# Fitting a minibinder to ribosomal protein uL23c

The site considered here, on large ribosomal subunit protein uL23c, posed a mixed chemical problem. A binder had to cover aromatic and aliphatic side chains, satisfy the backbone of a strand, and accommodate the glutamates and glutamine of a nearby helix. All structures and outcomes below reflect a computational model's judgment of the interface, and none was measured in a laboratory.

Target sequence: MRDIIRRPVFTEKSVQLLEKNQYTFEVDSKATKPEIKSFLESAFQVKVLSVNTHILPKKRASLLGRAVPRPRQKRAIVTLSWGDRIVFFLES

Starting binder, 64 residues: SIQVTLESRKRVYYLRLDPDGYLYLEVYKKEGGRKRQLEFRRMKASRKEFLRVLQEVIEEIFNQ

Co-folded model of the target and the binder:
């Protein structure tokens, strides 16, 4: 089974987006917007109004960096209908 | 306001930053279908400080 949503992302920017009911997730690099929407609506019983995705550039230590091939990280910013919330379940 | 709800096997955490600049953290222990409050915190906080508290909660959950 493919994990479409990998984990929530918490940064100063993503926390600011929560004020607009926008949630940020790391998603599978091959996940499409319809797949992300369908998964979240089914898993959390929420209405997704939009999904925006982007690929993150590698953080580069320009003075000491080495070019190392790695999979691209894909993030999704998901806008929920007002009144809908996602509860983040975390396990140790 | 900014609102994050986190849940572990044993606890529920309600973390909120209101427009007036106050952060609220409510921590509940789950006890057989009901919740008992373990902690309540109210403090003035920036968004950066809110993120720090959020990260502390996440670390606490992973150390349970």

In the starting model, the binder's first strand formed backbone hydrogen bonds with target F88 and L90, while its helix lay across target F10, V15 and L90. This design served as the current lead at the outset.

## 1. Positions 2 and 47

The first mutant changed I to L at position 2 and R to D at position 47. Binder I2, on the strand, had rested against target V15, L18 and E19, and binder R47, on the helix, against target Q16. When these mutations entered the current lead, predicted binding was greatly weakened. No reliable pose emerged. Aspartate may have been repelled by the target's glutamates, although leucine's different branching could also have mattered.

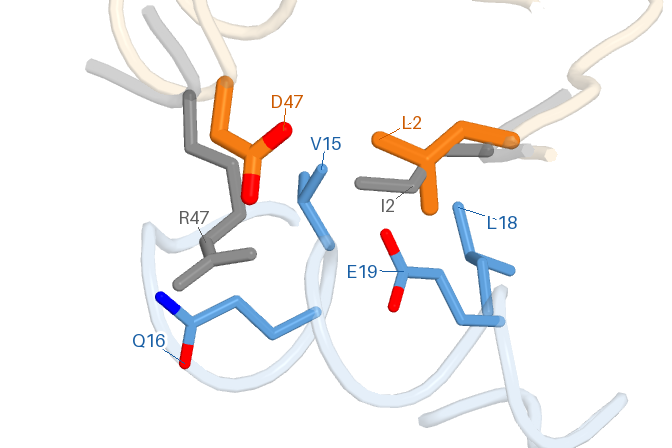
I to L at position 2 and R to D at position 47 are shown with old side chains gray, new ones orange, and target V15, Q16, L18 and E19 blue. The close-ups each come from a single predicted structure, whose polar contacts are dashed; the description keeps to bonds found in a majority of the models.

## 2. Positions 2 and 58

Next, I to Q at position 2 accompanied I to V at position 58. Binder I2 had covered target V15 and L18, while binder I58, on the helix, had spanned target F10 and L90. The mutant's modelled grip loosened sharply, and its placement became uncertain. Both mutations reduced nonpolar surface, one by adding an amide and the other by removing a carbon, which plausibly left the target less well covered.

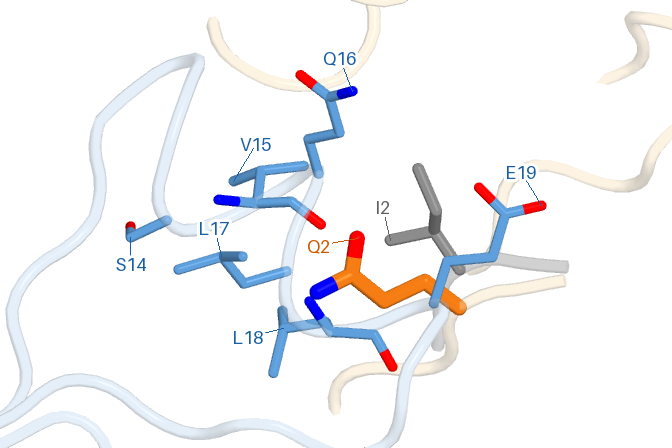
I to Q at position 2 is overlaid on the lead's pose near target V15, L18 and E19.

## 3. Positions 47 and 55

This mutant carried R to Q at position 47 and Q to K at position 55, both on the helix. Binder R47 had leaned on target Q16, and binder Q55 had only grazed target F10. Predicted affinity was about level, and the lead was retained. The new glutamine brushed target Q16 and the lysine brushed target F10, suggesting that arginine was not indispensable at position 47.

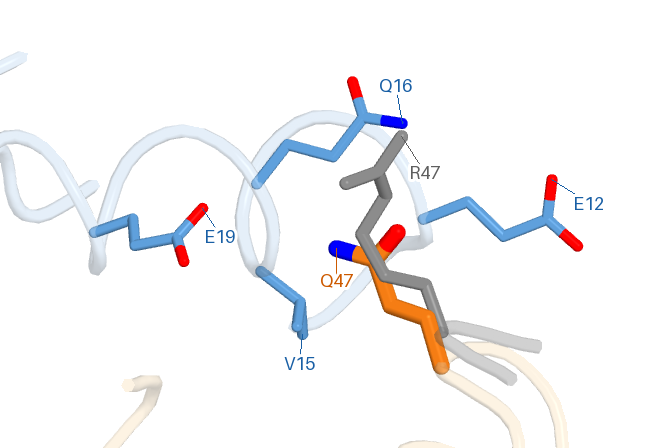
R to Q at position 47 appears with target E12, V15, Q16 and E19.

## 4. Positions 6 and 7

The strand received L to R at position 6 and E to G at position 7. Binder L6 had lightly touched target F88 and L90, while binder E7 had hydrogen-bonded to their backbone and lain against target F89. With these mutations, computed binding was much weaker, and no dependable complex formed. Arginine may have put charge in a nonpolar environment, and glycine's flexibility may have destabilized the paired strand.

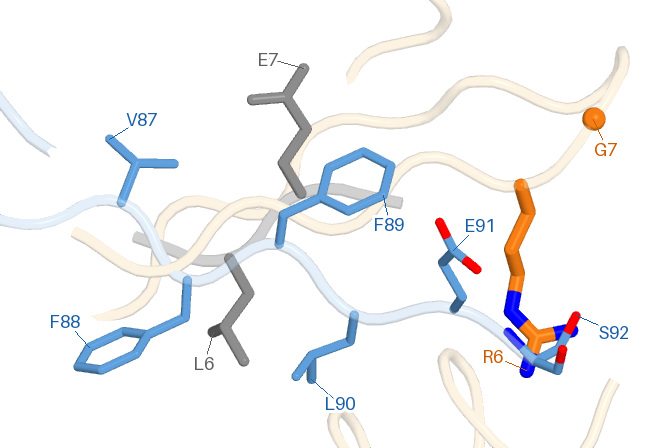
L to R at position 6 and E to G at position 7 are overlaid on the lead's pose along target V87 to S92.

## 5. Positions 6 and 50

Here L to F at position 6 was paired with F to L at position 50. Binder L6 had skimmed target F88 and L90, and binder F50, on the helix, had contacted target V15. The predicted grip loosened greatly, leaving no trustworthy contacts to inspect. The binder's composition was unchanged, so the location of hydrophobic bulk apparently mattered.

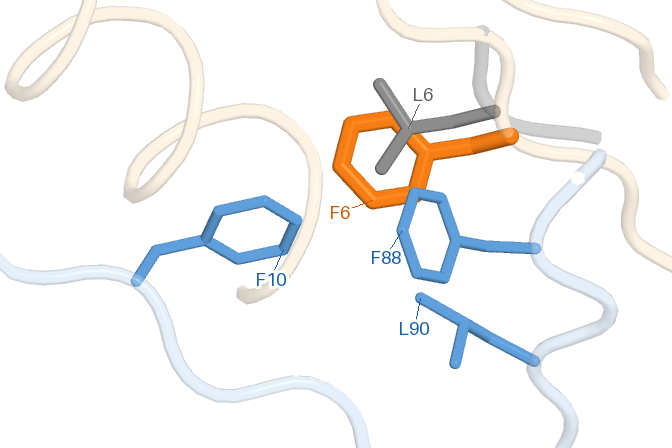
L to F at position 6 appears beside target F10, F88 and L90.

## 6. Positions 2 and 6

The mutations were I to E at position 2 and L to M at position 6. The isoleucine had met target V15, L18 and E19, and the leucine had just reached target F88 and L90. The result was a large loss of predicted affinity, with no settled pose. Glutamate would plausibly suit neither the nonpolar patch nor the like charge of target E19, but methionine's share could not be separated.

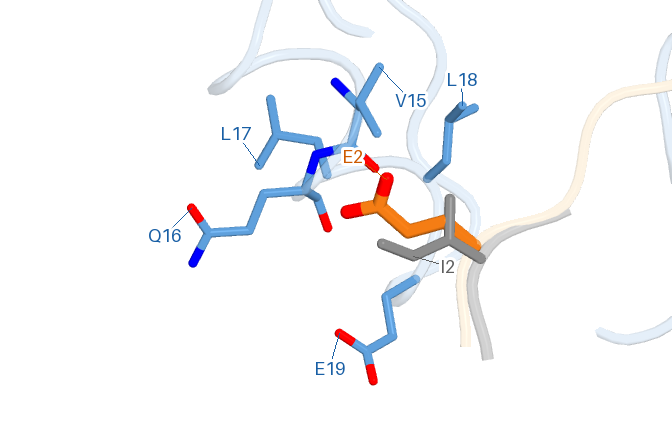
I to E at position 2 is superimposed on the lead's pose beside target V15, L18 and E19.

## 7. Positions 2 and 48

This mutant combined I to W at position 2 with K to N at position 48. Binder I2 had sat against target V15, L18 and E19, while binder K48, on the helix, had made glancing contact with target E12. When both were introduced, predicted binding weakened severely, and the binder could not be placed reliably. Tryptophan may have been too large for a space that accommodated isoleucine.

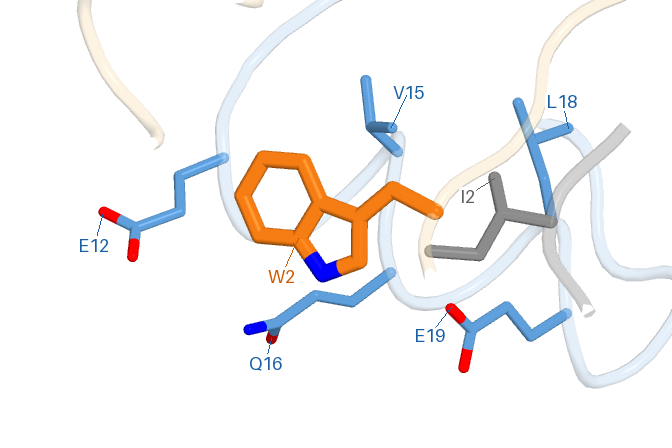
I to W at position 2 is shown near target V15, L18 and E19.

## 8. Positions 48 and 54

The helix received K to L at position 48 and L to E at position 54. The lysine had grazed target E12, and the leucine had pressed against target F10. The computed grip became far looser, and the pose was unresolved. A likely contributor was the cost of stripping water from a carboxylate to set it against an aromatic ring.

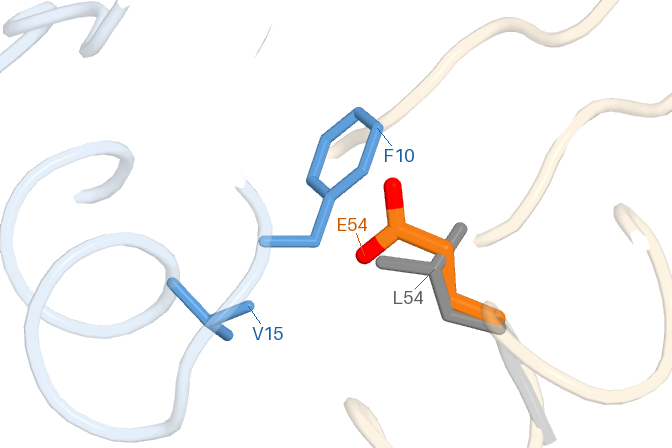
L to E at position 54 is overlaid on the lead's pose with target F10 and V15.

## 9. Positions 50 and 54

Here F to L at position 50 accompanied L to F at position 54. The original residues, a helical turn apart, had contacted target V15 and F10, respectively. Predicted affinity fell steeply, and no convincing arrangement was found. Moving the ring along the helix may have left a gap at one position and crowded the other.

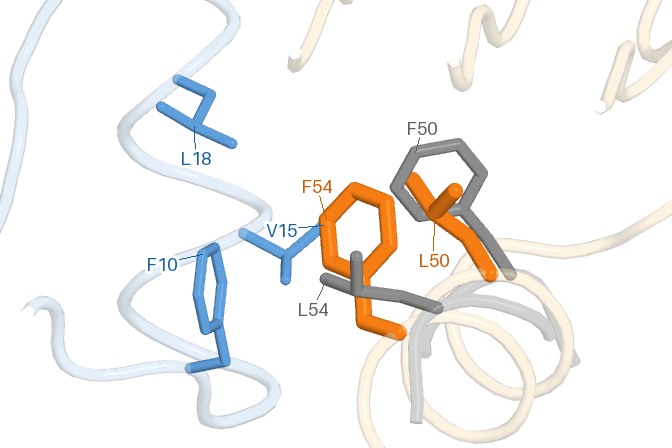
F to L at position 50 and L to F at position 54 appear with target F10, V15 and L18.

## 10. Positions 47 and 64

This mutant changed R to K at position 47 and Q to D at position 64. Binder R47 had contacted target Q16, and the binder's terminal Q64 had brushed target S92. With these mutations in the current lead, predicted binding was weakened. The lysine formed a salt bridge with target E19, while the aspartate made no persistent contact. These contacts did not readily explain the loss.

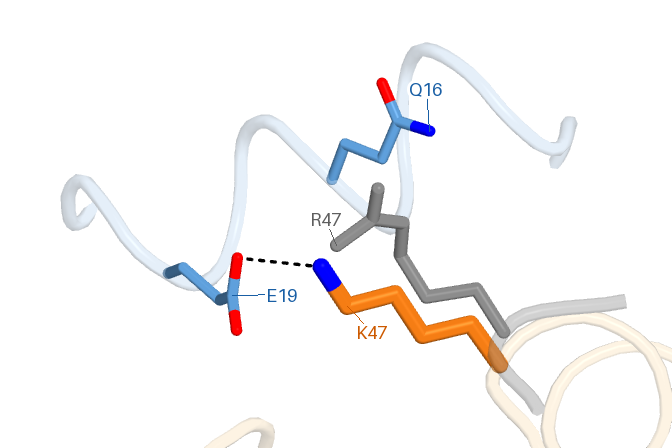
R to K at position 47 is shown beside target Q16 and E19.

## 11. Positions 50 and 62

The mutations were F to E at position 50 and F to Y at position 62. Binder F50 had covered target V15, and binder F62, late in the helix, had lain against target L90, E91 and S92. The modelled grip loosened drastically, with no secure pose. Replacing a nonpolar ring with a charge seemed the harsher change, though tyrosine's hydroxyl could have contributed.

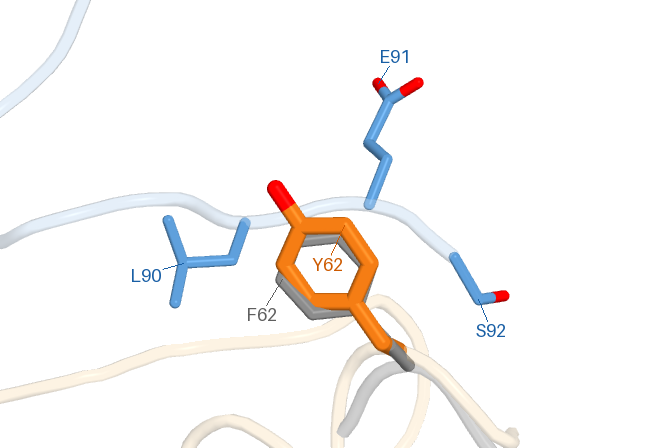
F to Y at position 62 is superimposed on the lead's pose near target L90, E91 and S92.

## 12. Positions 6 and 51

Next came L to T at position 6 and L to M at position 51. Binder L6 had lightly met target F88 and L90, while binder L51, on the helix, had nestled against target F10, T11 and E12. A large predicted affinity loss followed, and the contacts could not be assigned. Threonine may have been too small and polar, or methionine too long and flexible.

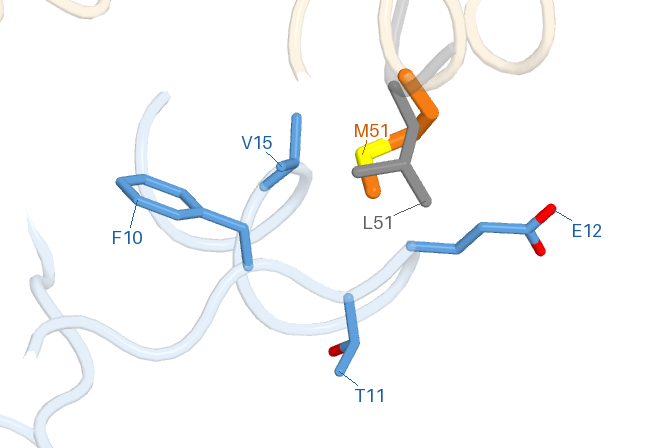
L to M at position 51 appears with target F10, T11, E12 and V15.

## 13. Positions 7 and 64

This mutant carried E to D at position 7 and Q to R at position 64. Binder E7 had paired with the backbone of target F88 and L90 and touched target F89; binder Q64 had skimmed target S92. When these mutations were introduced, computed binding weakened. Aspartate kept the same contacts, and arginine found no stable partner. The contacts gave no clear cause, although aspartate's low strand propensity was one possibility.

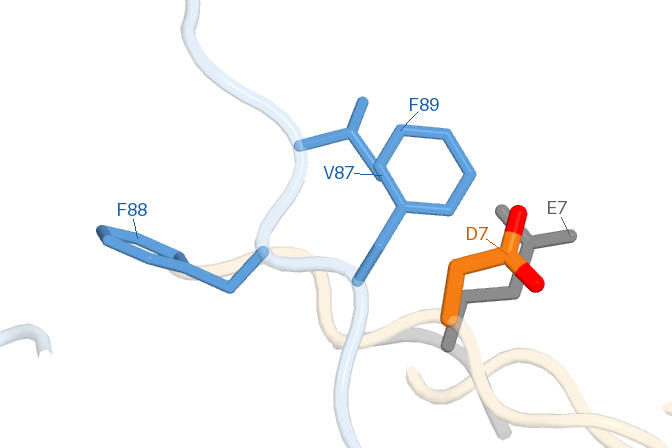
E to D at position 7 is shown alongside target V87, F88 and F89.

## 14. Positions 3 and 7

The strand received Q to H at position 3 and E to V at position 7. Binder Q3 had scarcely reached target L18 and R85, while binder E7 had lain against target F89 within the strand pairing. The predicted grip tightened, and this mutant became the current lead.

Histidine rested against target R85 and hydrogen-bonded to it. Valine preserved the backbone bonds and contacted target V87 as well as F89. Its branched, nonpolar side chain favors strands and probably suited those neighbors, but either mutation could have supplied the gain.

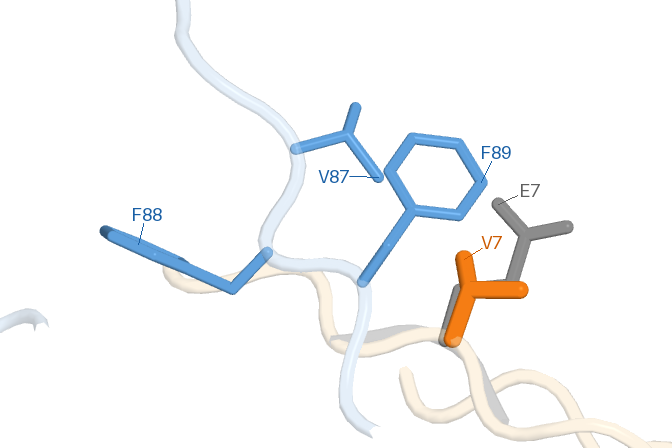
E to V at position 7 is shown alongside target V87, F88 and F89.

## 15. Positions 6 and 47

This mutant added L to Y at position 6 and R to A at position 47. In the current lead, binder L6 had contacted target L90, and binder R47 had touched target Q16 and formed a salt bridge with target E19. Predicted affinity dropped sharply, no reliable pose remained, and neither mutation was kept. Tyrosine may have crowded the interface, while alanine could have lacked the reach to meet the target helix.

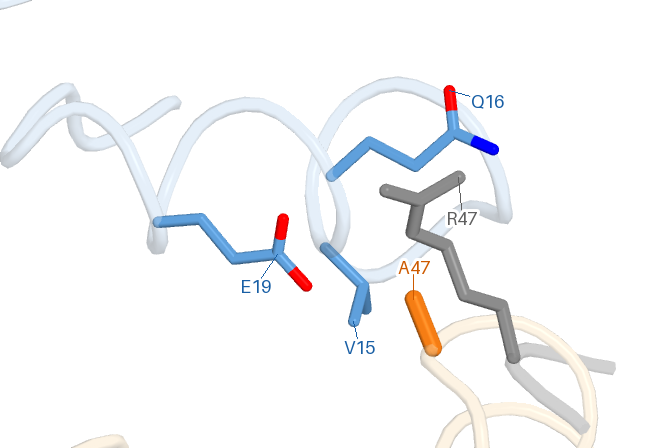
R to A at position 47 appears near target V15, Q16 and E19.

## 16. Positions 51 and 54

The helix received L to V at position 51 and L to I at position 54. In the current lead, binder L51 had touched target F10, T11, E12 and V15, and binder L54 had touched target F10. When both mutations were introduced, predicted binding improved, and they were carried forward.

Valine gave up target F10 but kept its other partners, while isoleucine stayed against that ring. Elsewhere, binder Q55 gained a hydrogen bond to the backbone of target F10, binder L6 settled against target F88, and binder R47 met target E12 while losing its salt bridge to target E19. The reshaped side chains may together have let the helix seat more snugly.

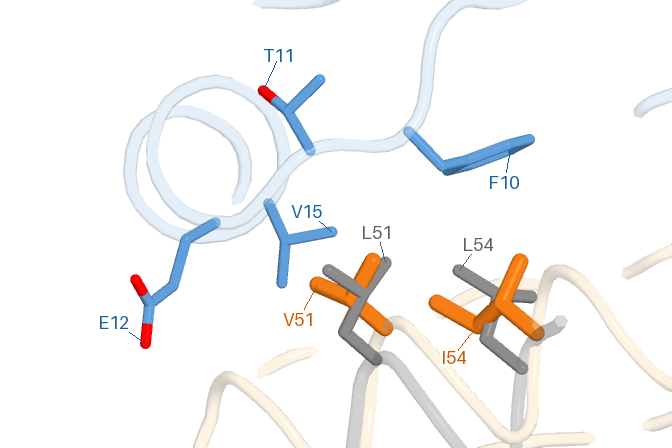
L to V at position 51 and L to I at position 54 are shown with target F10, T11, E12 and V15.

## What the target wants from a binder

The best design was mutant 16, predicted to bind far better than the start. It combined Q to H at position 3, E to V at position 7, L to V at position 51 and L to I at position 54.

Final sequence: SIHVTLVSRKRVYYLRLDPDGYLYLEVYKKEGGRKRQLEFRRMKASRKEFVRVIQEVIEEIFNQ

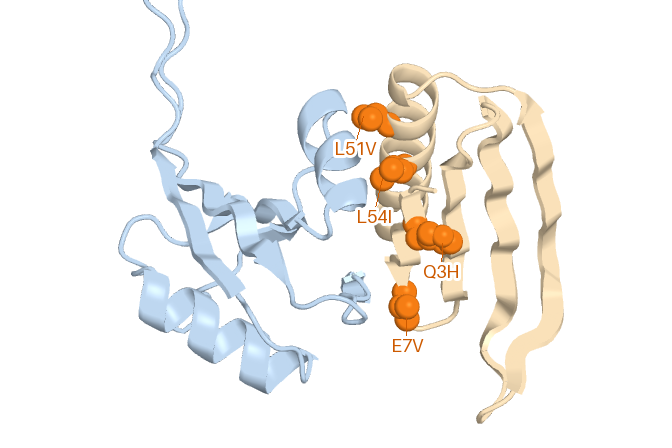
The final complex shows the target in pale blue and the binder in pale orange, with side chains that differ from the start as orange spheres.

The predictions favored a binder strand paired through positions 5 and 7 with the backbone of target F88 and L90. Along it, they favored isoleucine at position 2 against target V15 and L18, and valine and leucine at positions 4 and 6 against target F10 and F88. Histidine at position 3, facing target R85, was favored together with valine at position 7.

On the binder helix, the favored face was mostly nonpolar. Phenylalanine at position 50 and compact valine at 51 covered target V15, isoleucines at 54 and 58 covered target F10, and binder I61 and F62 covered target L90. Polar residues at positions 47 and 55 tolerated some change, and a salt bridge to target E19 did not track predicted affinity.

The predictions disfavored mutants with charge at binder positions 2, 6, 50 or 54, larger rings at 2, 6 or 54, or glycine or aspartate at 7. Every mutant that replaced binder I2, L6 or F50 fared far worse, even when the replacement was conservative. Because all mutations came in pairs, these preferences for individual positions remain inferences.